# Side-chain swaps in a minibinder facing an arginine-rich helical site

Arginine presents a binder with two kinds of chemistry at once: a positively charged tip and a flexible hydrocarbon stem. The site studied here, on a transmembrane protein from Alphaproteobacteria, mixed many arginines with nonpolar side chains and a tyrosine, all carried on helices.

Target sequence: MSLAPRRWAAELLHVWFHKLDPGAWWGGSDALDTELERRFRPELEALFVMPPESFASDPSTALAAVLLFDQVPRNIHRGTPAAFAYDSLARDIARIALGRGFDARLARQQVQFLAMPLMHSEDIADQRRSLAAFRHINGGANLAFARSHYRMIARFGRFPHRNTLLGRTSTPAEKRAVEAGFAW

Starting 68-residue binder: SDMTFSEALAVVHIVLEISDEDAERIQTAHDNGESPAEVFDELKKQSTEEFTEQMKKELKQAREVFSQ

Folding the sequences together gives this model.
């Protein structure tokens, strides 16, 4: 069931794609984190109880919801387990949106964010979906990141760099992988 | 198996580390009603990559998809 037009979605898309330079997407900054918390924490906390299909009425709403649940928590809860607390919802929205072909109706830079929750998943099936989505995005760096994430899950079944934060004991092989720079 | 053809091709492309041209050969065989599985078998035989047990399972699933 689609929801009424969402002012928060239009606002988040505007901030993310029109106010931010692309470099800001990949680097953290206190100013961006503070702005996202002030503007979108109320929506994050109000909407996470909604079923994922309620956000998948159209490509723009789905993309905004993925940003809200995958990206905003990583900014406002940086360095805590809460950064990942909404990942399951973001993944479900991404799966539905890609299944509905919404990626064909978005710009390539938007598709990378629509698919990002799948690349963040510790489920190998989601990693396969991520690889398929990122193969079609022009720009080898996106595919290289998707490849690296897939290989970590195919090797370890989890992201070793999350182990300390999540209270998981790392194996020696996982420690070596993190020391070699496989941390995202 | 719920792996799609697109997913299978993406897995093989990354796991075997084949060229874009070789990955396209699998797609072309599929589009022409030929055997993507035979192209995959040729490319896998030529690969010198080492695979984890999970990667071996993924390649097996991809081959099943290519055989459909």
């Amino acid at each position: 069931m689609s929801l009424a037009p969402r002012r928060w979605a239009a606002e988040l898309l505007h901030v993310w794609f029109h106010k931010l330079d692309p470099g800001a997407w990949w680097g953290g900054s206190d100013a961006l984190d503070t702005e996202l918390e002030r503007r979108f924490r109320p929506e994050l906390e109000a909407l996470f109880v909604m079923p994922p299909e309620s956000f998948a009425s159209d490509p723009s709403t789905a993309l905004a919801a993925v940003l809200l649940f995958d990206q905003v928590p990583r900014n406002i809860h940086r360095g805590t387990p809460a950064a990942f607390a909404y990942d399951s919802l973001a993944r479900d929205i991404a799966r539905i949106a890609l299944g509905r072909g919404f990626d064909a109706r978005l710009a390539r830079q938007q598709v990378q964010f629509l698919a990002m929750p799948l690349m963040h998943s510790e489920d190998i099936a989601d990693q396969r979906r991520s690889l398929a989505a990122f193969r079609h995005i022009n720009g080898g760096a996106n595919l290289a990141f998707a490849r690296s994430h897939y290989r970590m899950i195919a090797r370890f079944g989890r992201f070793p760099h999350r182990n300390t934060l999540l209270g998981r004991t790392s194996t020696p092989a996982e420690k070596r992988a993190v020391e070699a720079g496989f941390a995202w | 198996s719920d792996m799609t053809f697109s997913e299978a091709l993406a897995v093989v492309h990354i796991v075997l580390e084949i060229s874009d041209e070789d990955a396209e050969r699998i797609q072309t065989a599929h589009d022409n009603g030929e055997s993507p599985a035979e192209v995959f078998d040729e490319l896998k035989k030529q690969s010198t990559e080492e695979f984890t047990e999970q990667m071996k399972k993924e390649l097996k699933q991809a081959r099943e998809v290519f055989s459909q």

All structures and effects on binding described here were computed, and none was measured experimentally. Each variant was compared with the template, the best design up to that point. Residues numbered above 100 belong to the target, and the rest to the binder.

## V11R

Val11, in the binder's first helix, rested against the target's Arg128 and Tyr150. The V11R variant was predicted to perform far worse than the template. Arg11 reached the same residues, but Met3 and Glu7 lost their packing. Added bulk, compounded by like charge beside Arg128, probably disturbed this patch.

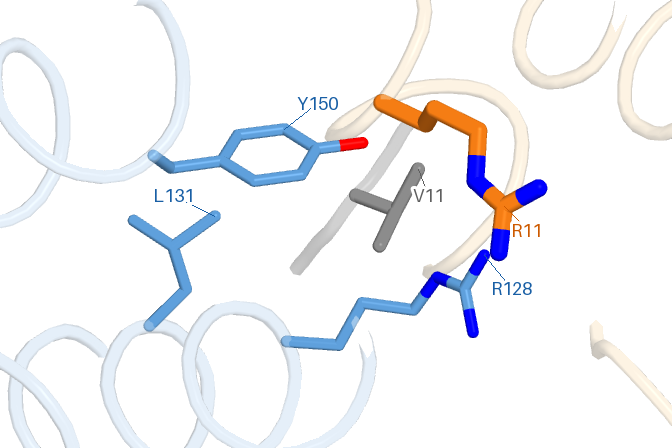
V11R is shown with the old side chain in gray, the new one in orange, and target residues Arg128, Leu131 and Tyr150 in blue. These views use one predicted model apiece and draw its polar contacts as dashes; the text goes by what most predictions agree on, which may be fewer bonds.

## M3Q

Met3, in a loop, lay against Arg128. The M3Q variant bound worse in the prediction. Gln3 only grazed Arg129 and Ala132, suggesting that nonpolar methionine better suited the stem of Arg128.

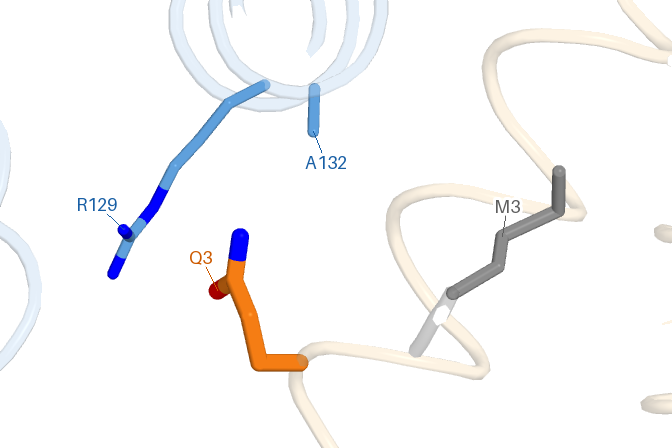
M3Q appears near target Arg129 and Ala132, with the old binder overlaid on the new pose.

## E58Y

Glu58, in the fourth helix, packed and formed a salt bridge with Arg128 while hydrogen-bonding to Tyr150. For E58Y, predicted affinity was far lower. No reliable bound arrangement emerged, although losing the carboxylate was a plausible cause.

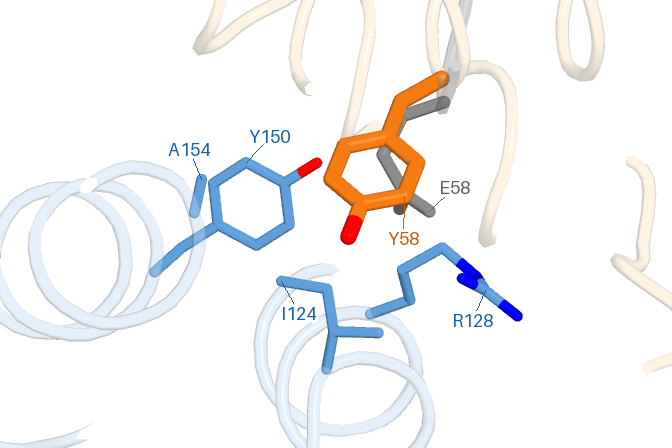
E58Y is shown with target Ile124, Arg128, Tyr150 and Ala154.

## M55Q

Met55, also in the fourth helix, contacted Ala154. Carrying M55Q, the binder was expected to attach much less firmly. Gln55 scarcely reached Ala154, and Thr52 lost both its hydrogen bond to that residue's backbone and its contact with Arg155. Methionine's nonpolar packing may have steadied the neighbouring loop.

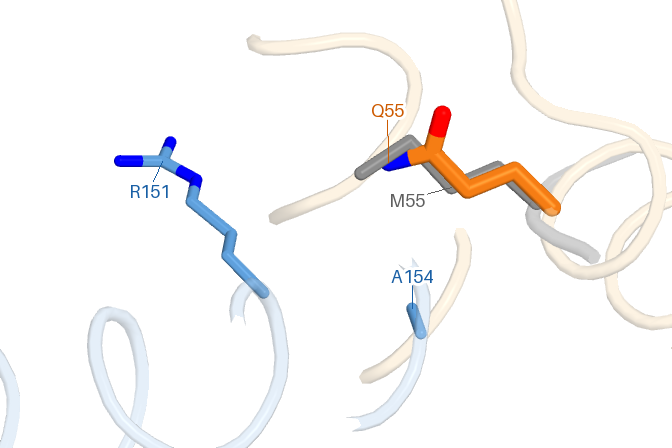
M55Q is shown beside target Arg151 and Ala154.

## A10V

Ala10, in the first helix, sat against Leu131 and Ala132. The A10V variant performed far worse in the model. Val10 kept Leu131 but exchanged Ala132 for Arg135, while Glu7 lost contact with Arg129. The branched side chain was probably too large for the original fit.

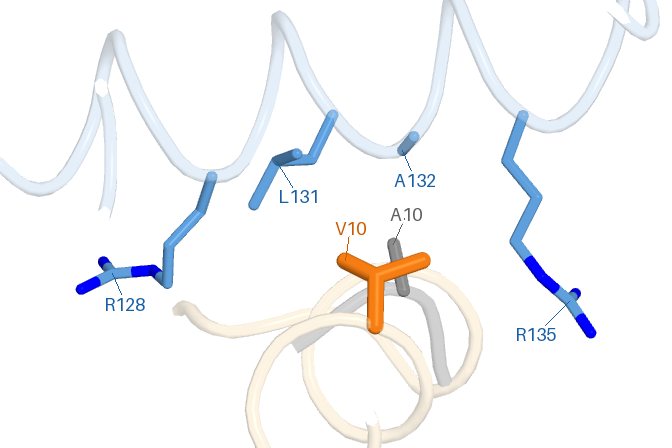
A10V appears among target Arg128, Leu131, Ala132 and Arg135.

## H13D

His13, in the first helix, hydrogen-bonded to Arg135. The H13D variant was predicted to bind better and became the template. Asp13 formed salt bridges with Arg135 and Arg147, so charge complementarity likely explained the gain. In addition, Glu7 acquired a salt bridge to Arg129, and Ile14 added packing against Tyr150 and Arg151.

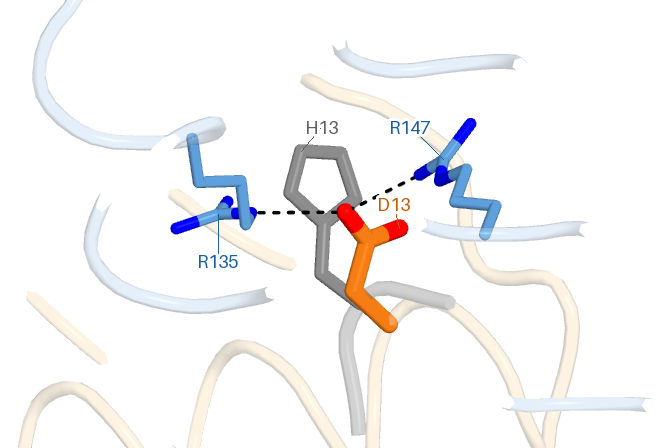
H13D is shown with target Arg135 and Arg147.

## A10S

In the new template, Ala10 still touched Leu131 and Ala132. With A10S, computed affinity was far lower. Ser10 retained only Leu131. Both serine and valine had lost Ala132, suggesting that this position needed a side chain that was at once small and nonpolar.

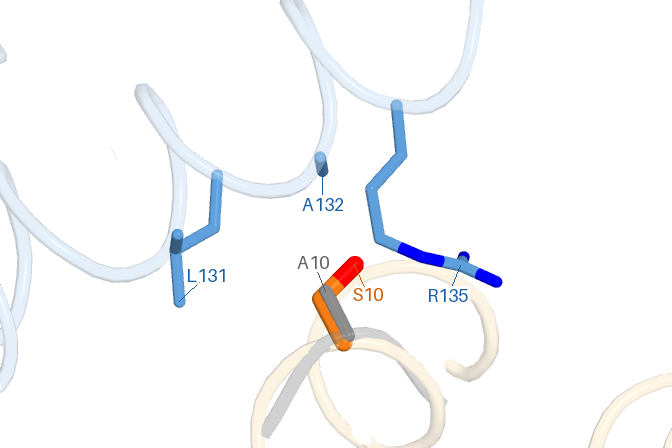
A10S appears beside target Leu131, Ala132 and Arg135.

## E58Y

Glu58 now touched Ile124 as well as Arg128 and Tyr150. Carrying E58Y in this background, the binder was predicted to attach far less firmly. Again it could not be placed with confidence, consistent with a need for negative charge beside Arg128.

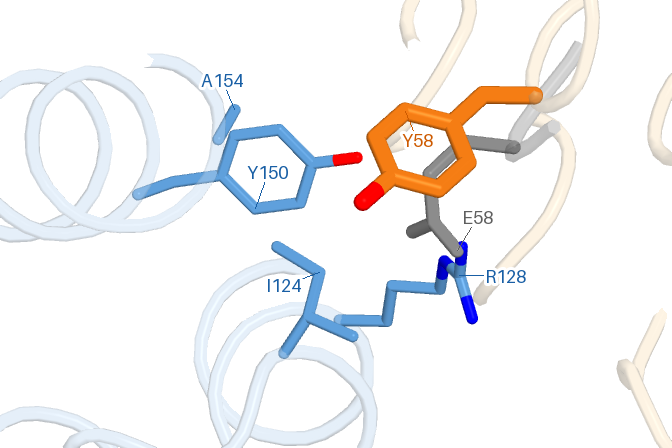
E58Y is drawn with target Ile124, Arg128, Tyr150 and Ala154.

## E7D

Glu7, in the first helix, lay along Arg128 and Arg129 and formed a salt bridge with the latter. The E7D variant was predicted to perform far worse than the template. Its binding geometry was too uncertain to reveal why. Because the swap preserved charge, the shorter reach of aspartate was a possible cause.

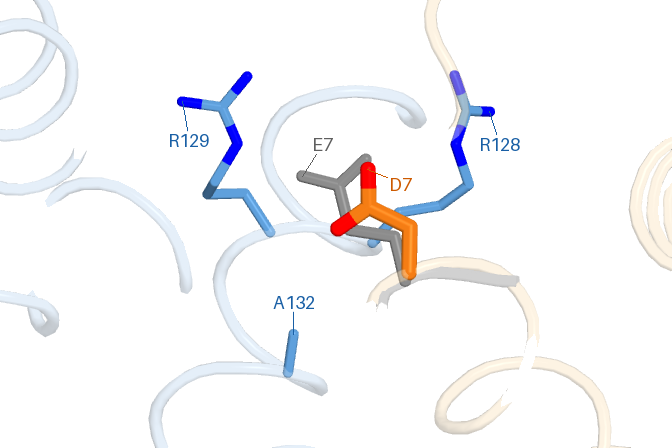
E7D is shown near target Arg128, Arg129 and Ala132.

## M55Q

Met55 still rested on Ala154 when M55Q was applied to the Asp13 template. This variant bound worse in the model. Gln55 made no persistent target contact, Thr52 again lost its hydrogen bond, and the salt bridge from Glu17 to Arg151 disappeared. A polar amide again seemed a poor substitute for methionine.

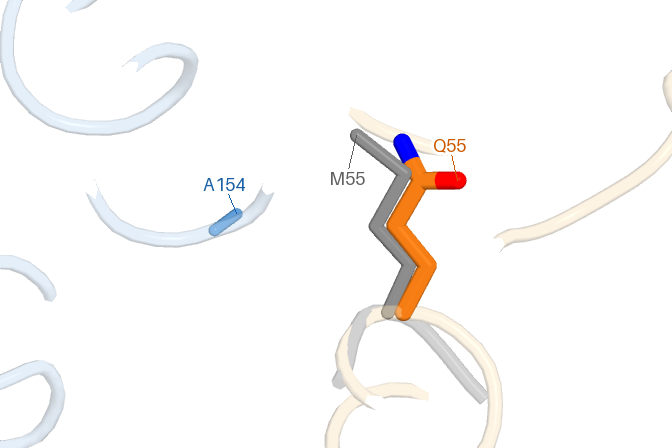
M55Q is drawn with target Ala154.

## E7L

The E7L swap replaced the glutamate that engaged Arg128 and Arg129 with a hydrocarbon side chain. Predicted affinity was far lower. Leu7 touched Ala132 instead of either arginine, and Leu9 lost contact with Arg135. Together with E7D, this suggested that both length and charge mattered.

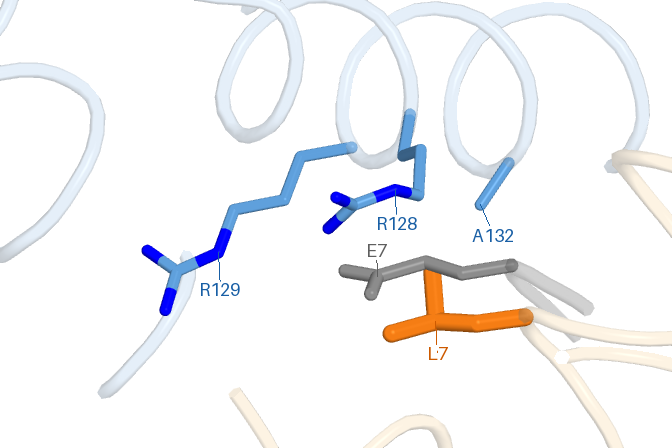
E7L appears with target Arg128, Arg129 and Ala132.

## I14T

Ile14, in the first helix, contacted Leu131, Arg147, Tyr150 and Arg151, with a backbone hydrogen bond to the last. Carrying I14T, the binder was expected to attach more firmly, and the swap joined H13D in the template. Thr14 kept the same contacts, while Glu17 lost its salt bridge to Arg151. The contacts thus did not explain the gain, though a smaller, polar residue may have suited the flanking arginines.

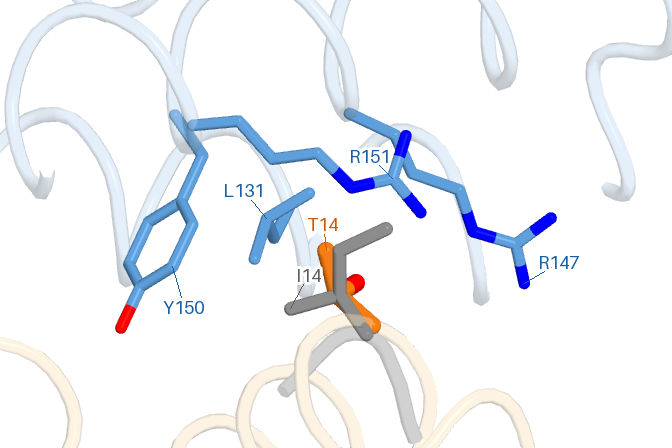
I14T is shown among target Leu131, Arg147, Tyr150 and Arg151.

## E17Q

Glu17, in a loop, now only brushed Arg151. The E17Q variant was predicted to perform on par with the template and was not retained. Gln17 touched Arg151 just as lightly, so charge here apparently contributed little.

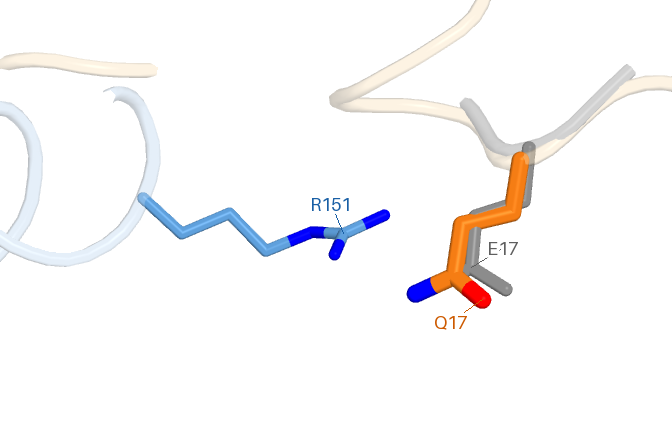
E17Q is shown beside target Arg151.

## Q54V

Gln54, in the fourth helix, leaned on Ala154. The Q54V variant bound about as well in the prediction, leaving the template unchanged. Val54 kept Ala154 and added Ile124, while Thr14 lost contact with Tyr150, changes that may have offset each other.

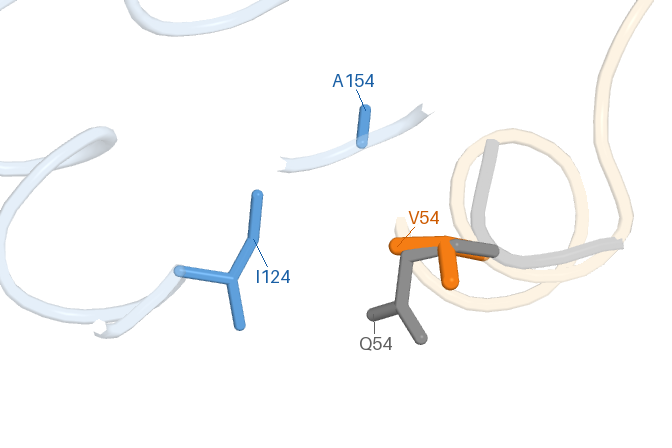
Q54V appears with target Ile124 and Ala154.

## E58L

Glu58 still packed against Ile124 and made its polar links to Arg128 and Tyr150. For E58L, modelled affinity was far lower. No dependable complex was obtained. Like tyrosine, leucine lacked the charge to pair with Arg128, which probably accounted for the loss.

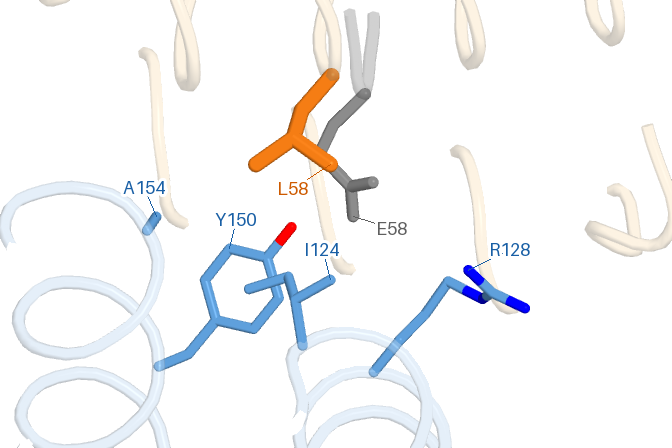
E58L is shown among target Ile124, Arg128, Tyr150 and Ala154.

## E58D

The E58D swap shortened the acidic side chain that contacted Ile124, Arg128 and Tyr150. The binder was predicted to attach more firmly, and this variant became the template. Asp58 preserved the salt bridge and hydrogen bond, while Gln54 took over the Ile124 contact. Thr14 gained a hydrogen bond to Arg147 and Thr52 settled against Ala154, although Glu7, Val11 and Thr14 each lost some packing. The shorter acid may have allowed a more favorable seating.

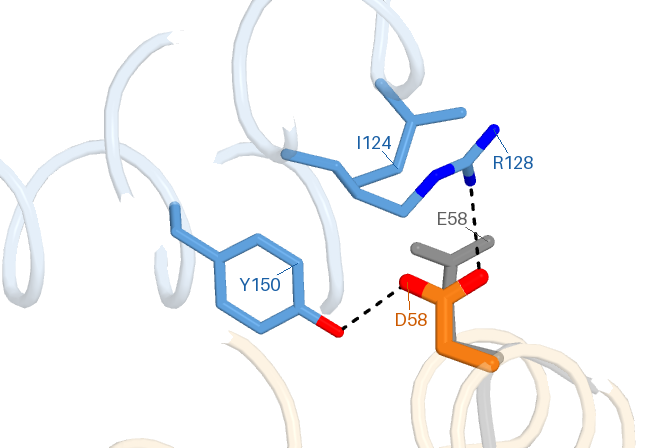
E58D is drawn with target Ile124, Arg128 and Tyr150.

## V11Y

Val11 now lay against Arg128 alone. The V11Y variant was predicted to perform far worse than the template. Tyr11 left Arg128 to pack and hydrogen-bond with Tyr150. Asp13 lost its salt bridge to Arg147, and Thr14 traded its hydrogen bonds to Arg147 and Arg151 for a backbone bond to Arg147. As with arginine, a large side chain here seemed to disrupt its neighbours.

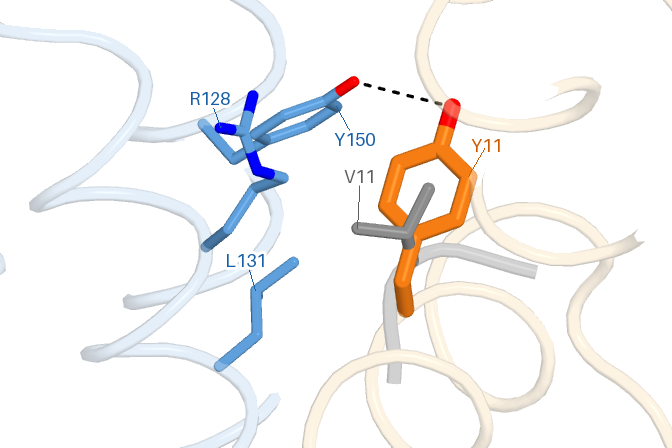
V11Y appears beside target Arg128, Leu131 and Tyr150.

## The resulting design and the preferences of the site

The best design combined H13D, I14T and E58D and was predicted, with a confidently modelled interface, to bind far better than the starting binder.

Final sequence: SDMTFSEALAVVDTVLEISDEDAERIQTAHDNGESPAEVFDELKKQSTEEFTEQMKKDLKQAREVFSQ

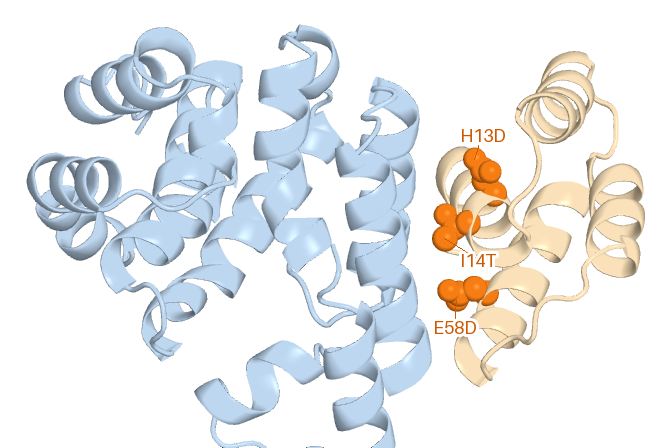
The final complex shows the target in pale blue, the binder in pale orange, and side chains that differ from the start as orange spheres.

The predictions favored acids matched in reach to the target's arginines: aspartate at binder position 13 for Arg135 and Arg147, aspartate at 58 for Arg128 and Tyr150, and the longer glutamate at 7 beside Arg129. Between these, they favored compact residues, with Ala10 against Leu131 and Ala132, Val11 against Arg128, and Thr14 near Arg147 and Arg151. Methionine was preferred at 3 and 55 for packing against Arg128 and Ala154, respectively, whereas positions 17 and 54 each tolerated the swap tried. The changes to avoid, according to the predictions, were uncharged residues at 7 or 58, a shorter acid at 7, added bulk or polarity at 10, large side chains at 11, and glutamine in place of the methionine at 3 or 55.